Fitting a helical minibinder to methionine sulfoxide reductase

This site on peptide-methionine (R)-S-oxide reductase poses a problem of mixed chemistry. Aromatic side chains such as F46, W82, F101 and F122 lie among charged ones such as E125 and R134, many of them on loops. A binder has to cover greasy surface without leaving polar groups cut off from both water and a partner.

Target sequence: MSPSLDSSPSSLPAVFPGARPEEEWRALLNEEQYRILRQKGTEKPFANRYDKHYSTHGTYNCAACDKPLYRADQKFKSSCGWPAYYDSIQGAVTRLRDPRFPDSPASEIVCANCGGHLGHVFAGEGFPTPTNQRHCVNSVSIRFEDGGLERD

Starting binder, 89 residues: GLKAFVSQYDSDGEAAYVLAKYLVDYPDNEEKVKEIISELGLSYDDALDLIAENANENIFVQYLHGYQGMSVKDAKKAFKKFKKLYERR

The starting binder made most of its contacts through helix 5 and the loop before it, with help from helices 2 and 4. Each design swapped one or two binder residues in the template, meaning the best sequence so far. All structures and binding effects here are model predictions, and experiments might show otherwise.

Design 1. F82I, in helix 6, seemed to diminish predicted affinity sharply. The binder's F82 had no lasting contact with the target, yet with isoleucine there the model could not place the binder reliably. Contacts do not explain this, though the ring may have supported the binder's own fold.

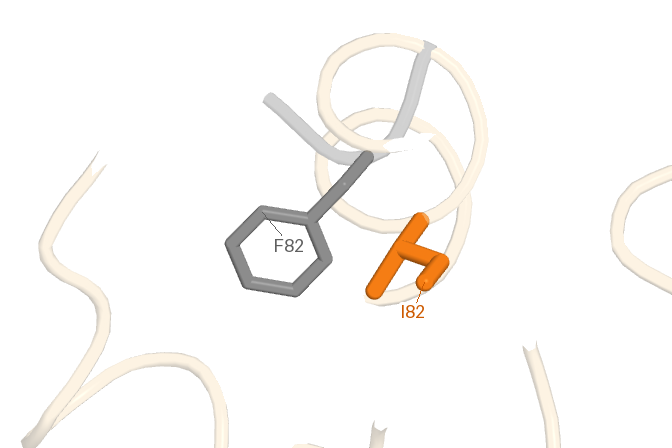
F82I, with no target residue near enough to draw; close-ups show old side chains in gray, new ones in orange and target residues in blue. Dashes in these pictures mark polar contacts in a single prediction; the description keeps to bonds found in a majority of the models.

Design 2. The D10L variant was expected to bind far less tightly than the template. D10, on a binder loop, had rested against the target's K52, and the variant had no dependable binding mode. Leucine probably made a poor neighbor for a charged lysine.

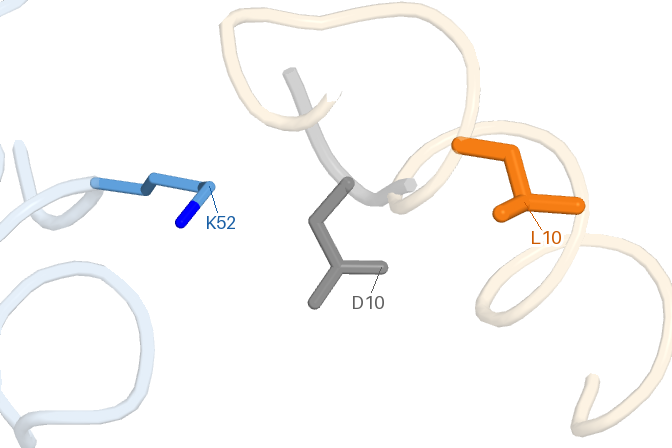
D10L beside the target's K52, with the variant overlaid on the earlier pose.

Design 3. Together, Y17W and G66E made a binder predicted to be about equivalent to the template. In helix 2, tryptophan met the target's F46 as tyrosine had. In helix 5, glutamate hydrogen-bonded to the target's T42, which glycine had only grazed, and the binder's Y63 reached the target's W82. The added contacts brought no net benefit, and neither swap was kept.

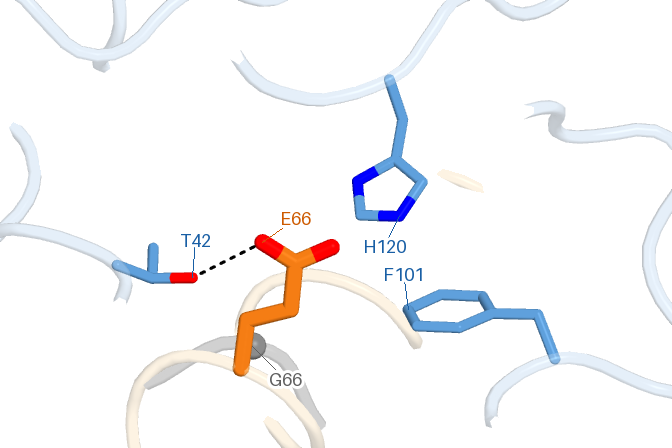
G66E with the target's T42, F101 and H120.

Design 4. With I59Q, modeled association was strongly disfavored relative to the template. I59, in helix 5, had nestled against the target's C80 and R134, and glutamine left the binder's placement uncertain. This spot likely needed a compact nonpolar group rather than an amide, which is costly to bury.

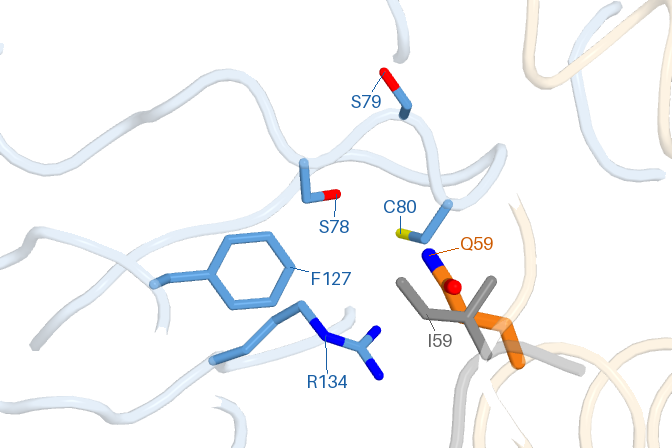
I59Q among the target's S78, S79, C80, F127 and R134.

Design 5. Modeling suggested that, upon N56K and N58F, the binder lost much of its affinity. Both asparagines, one in the loop and one in helix 5, had hydrogen-bonded to the target's E125, and N58 also lay against its F122. No convincing complex emerged. Losing those amides was a plausible cause, but the blame could not be divided.

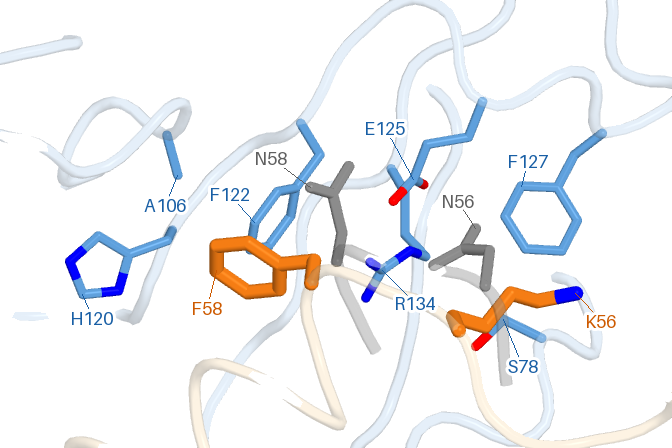
N56K and N58F overlaid on the earlier pose, near the target's F122, E125, F127 and R134.

Design 6. The sequence containing N56G was predicted to bind more loosely. Glycine gave up the hydrogen bond to the target's E125, and the binder's nearby N54 lost its bond to the target's S79. The asparagine apparently both gripped the target and steadied this stretch of the binder.

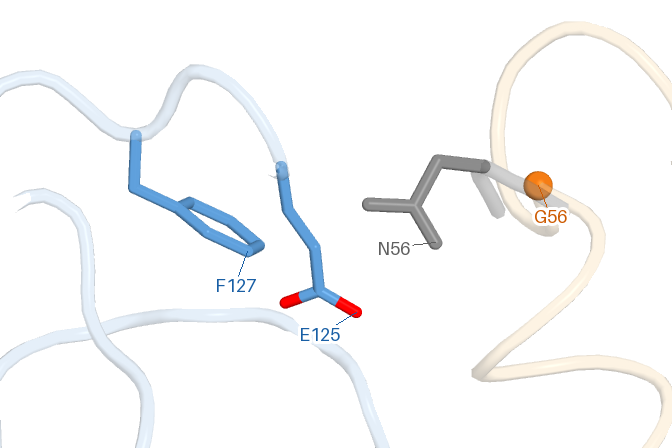
N56G near the target's E125 and F127.

Design 7. Y63L with G66L, both in helix 5, seemed to enhance predicted affinity. Y63 had touched the target's F46 and C80 and hydrogen-bonded to its S79 backbone, whereas leucine settled against P45, F46 and W82. L66 reached the target's T42 and F101, where glycine had offered almost nothing, and the binder's K76 gained a hydrogen bond to the target's D103 backbone. Better nonpolar coverage may have outweighed the lost bond, though neither swap was tested alone. The pair became the template.

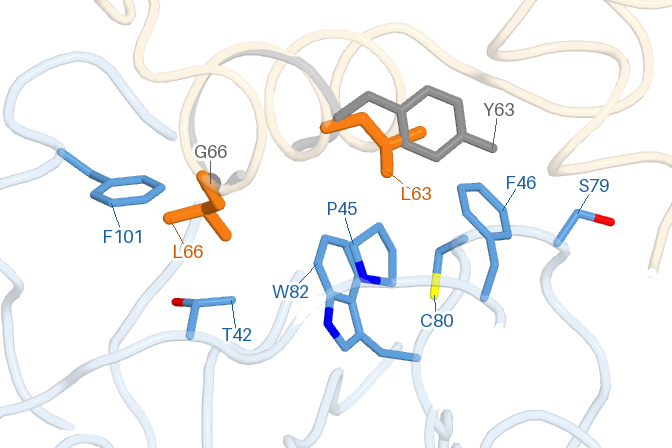
Y63L and G66L with the target's T42, P45, F46, S79, C80, W82 and F101.

Design 8. The L64F variant was expected to bind more tightly than the template, and it was carried forward. Neither side chain at this helix 5 position kept contact with the target, although the backbone of the binder's D10 gained a hydrogen bond to the target's K52. The effect was presumably indirect, perhaps through packing within the binder.

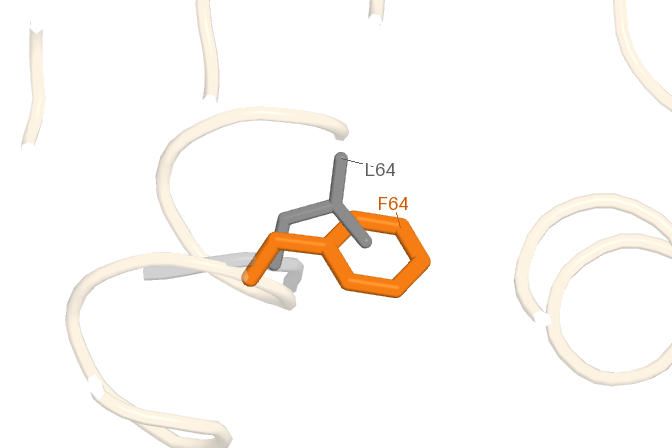
L64F, with no target residue close enough to show.

Design 9. N56K, this time alone, made a much poorer predicted binder than the template. Lysine lay along the target's E125 and F127 but lost asparagine's hydrogen bond, and a new contact between the binder's Q62 and the target's C136 did not compensate. As with glycine, the missing bond may have been the trouble. An opposite charge near E125 was not enough.

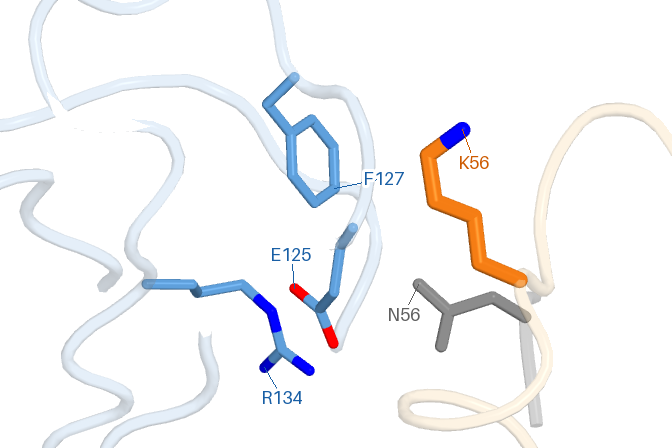
N56K with the target's E125, F127 and R134.

Design 10. For the binder carrying L66I and K76R, computed association was disfavored. L66 had by now been touching the target's T42, F101 and H120, while isoleucine, which branches closer to the backbone, met T42 and W82. In helix 6, arginine dropped lysine's bond to the target's D103, and the binder's H65 lost its bond to the target's R100 backbone. Either swap could have loosened the hold on that target loop.

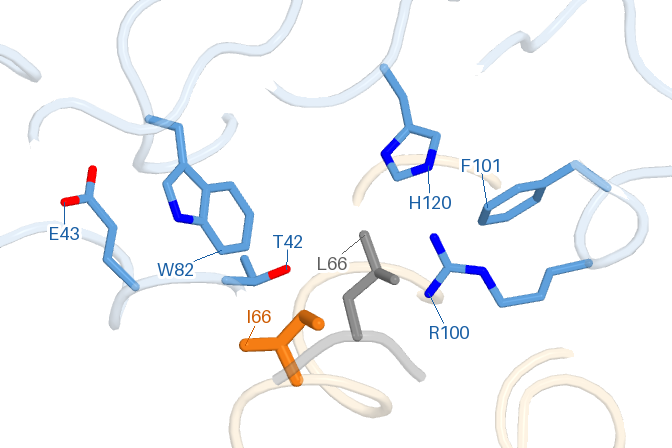
L66I among the target's T42, W82, R100, F101 and H120.

Design 11. Modeling suggested that, upon K76Q, the binder roughly retained its affinity. Glutamine only brushed the target's D103, where lysine had hydrogen-bonded to the backbone, and the binder's Q62 slipped off the target's W82. The lysine's bond therefore looked dispensable, but with no gain the template kept K76.

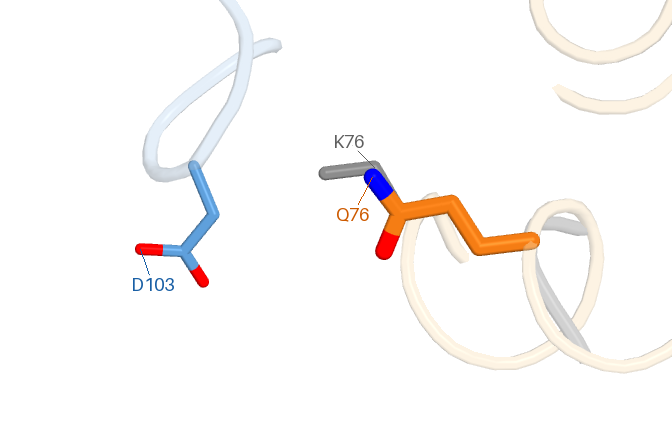
K76Q beside the target's D103.

Design 12. The sequence containing G13S and V72K was predicted to bind far more loosely. G13, in helix 2, had skimmed the target's F46 and S79, while V72, in helix 6, had leaned on its F101. The variant found no reliable docking position. Serine may have crowded a close approach, or lysine may have spoiled a nonpolar contact.

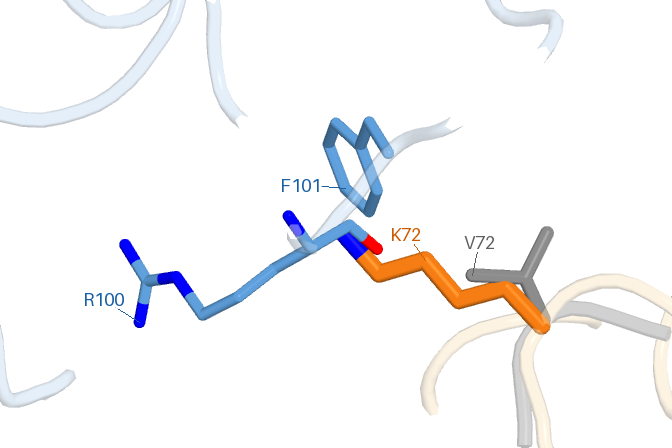
V72K near the target's R100 and F101, with the variant overlaid on the earlier pose.

Design 13. E14K, in helix 2, seemed to cut predicted affinity severely. Lysine still touched the target's F46, as glutamate had, but the binder's N56 lost its bond to the target's E125, and its I59 left the target's R134. The charge reversal may have shifted the whole binder, although the local contact did not show why.

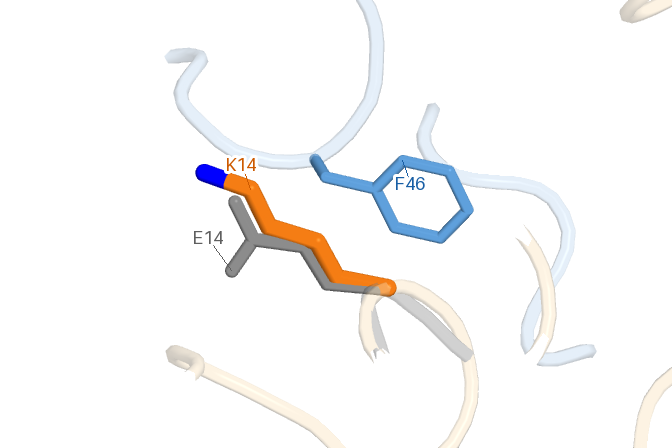
E14K against the target's F46.

Design 14. The variant with N56Q and H65L was expected to bind much less tightly, and the model could not settle on a complex. N56 had bonded to the target's E125, while H65, in helix 5, had bonded to the target's R100 backbone and touched its F101. Glutamine lengthened the amide's reach, and leucine had no side-chain donor, so either could have broken a useful bond.

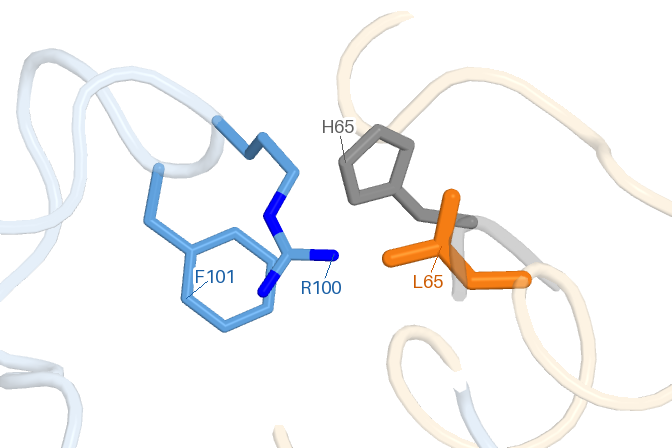
H65L overlaid on the earlier pose, beside the target's R100 and F101.

Design 15. Relative to the template, Q62E in helix 5 made a better predicted binder, and it was kept. Glutamate preserved contact with the target's W82 and F122, added C136, and turned a hydrogen bond with R134 into a salt bridge. The binder's V61 reached the target's F101 and its Y67 reached E43 and W82, while I59 left R134. Adding a complementary charge with little change in shape probably explained the gain.

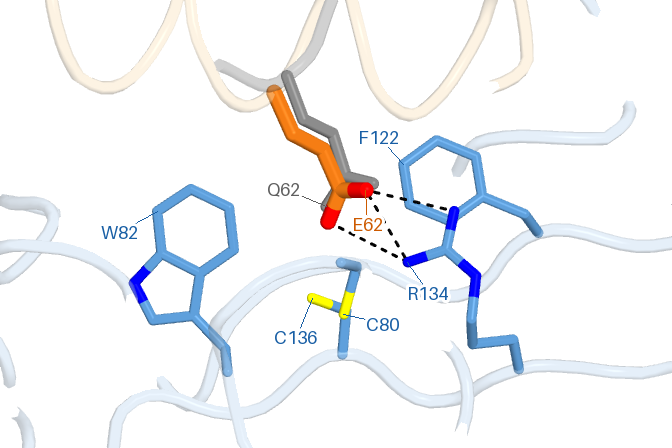
Q62E among the target's C80, W82, F122, R134 and C136.

Design 16. With N56Y and Y67F, predicted association was heavily disfavored, and the binder's position became uncertain. N56 had bonded to the target's E125, and Y67, in helix 5, had covered the target's E43, K44, P45 and W82. Earlier results made position 56 the likelier culprit, but the cost of removing the Y67 hydroxyl remained unknown.

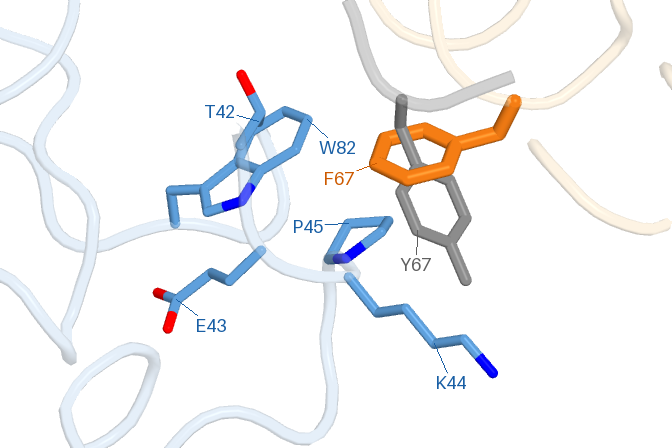
Y67F with the target's T42, E43, K44, P45 and W82.

Design 17. Modeling suggested that, upon K81A, the binder held about the same affinity. Neither residue at this helix 6 position engaged the target, consistent with a side chain that had little role in binding. The template stayed as it was.

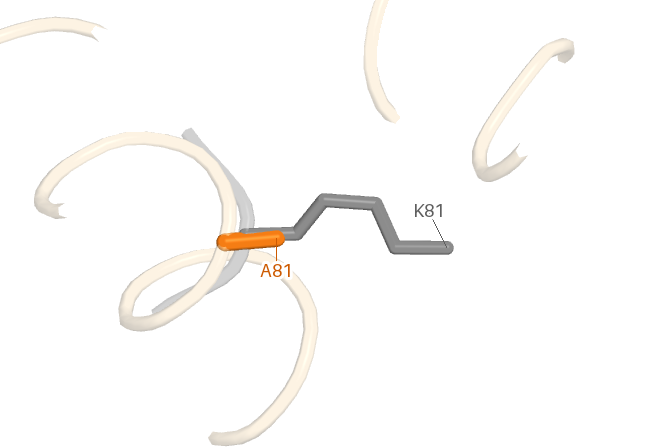
K81A, with no target residue within drawing range.

Design 18. The sequence containing E62H was predicted to bind far more loosely. Histidine kept the target's F122 and C136 and met H120, but lost W82 and the salt bridge to R134. The binder's V61 and Y67 gave up their recently gained contacts, though I59 returned to R134. A mostly neutral ring apparently could not engage the arginine as glutamine, and especially glutamate, had.

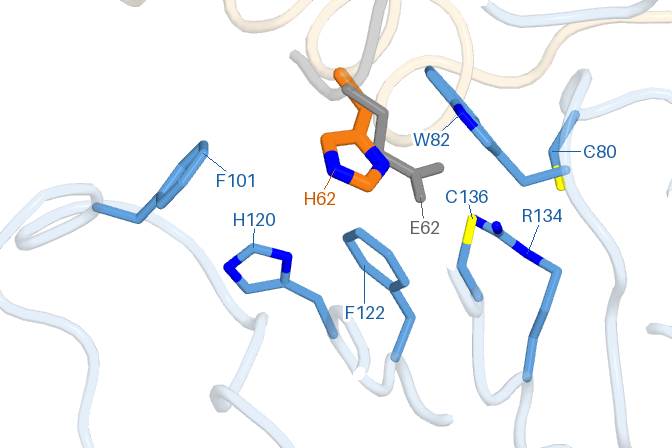
E62H with the target's W82, H120, F122, R134 and C136.

The best design overall was design 15, which carried Q62E, Y63L, L64F and G66L. It had a confidently modeled interface and was predicted to bind far better than the starting sequence.

Final binder: GLKAFVSQYDSDGEAAYVLAKYLVDYPDNEEKVKEIISELGLSYDDALDLIAENANENIFVELFHLYQGMSVKDAKKAFKKFKKLYERR

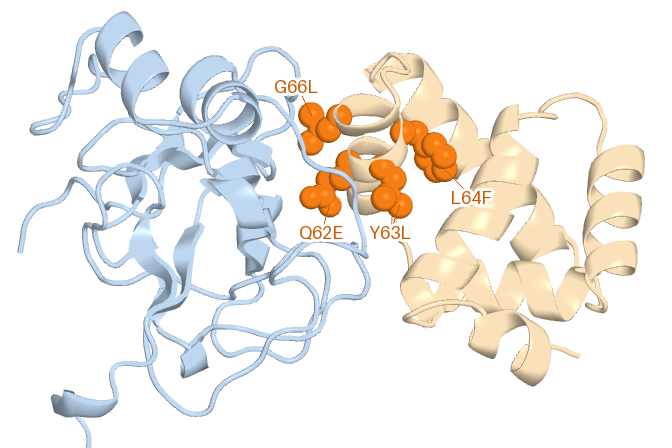
The final complex, with the target in pale blue, the binder in pale orange and side chains that differ from the start as orange spheres.

For this target, the predictions favored an interface carried by binder helix 5. They preferred glutamate at 62 to pair with the target's R134, and nonpolar isoleucine at 59 against its C80. Leucines at 63 and 66, supported as a pair, covered the target's P45, F46, W82 and F101, with Y67 alongside. Phenylalanine at 64 helped without touching the target. Around this center, the models favored keeping N56, which joined N58 in hydrogen-bonding to the target's E125, and the acidic D10 and E14 near its K52 and F46.

The predictions argued against replacing the binder's N56, since every design that did so fared worse. They also disfavored leucine at 10, lysine at 14, glutamine at 59 and histidine at 62. Binder positions 76 and 81 tolerated the neutral residues tried, but the binder's F82 showed that a side chain away from the target was not necessarily free to change.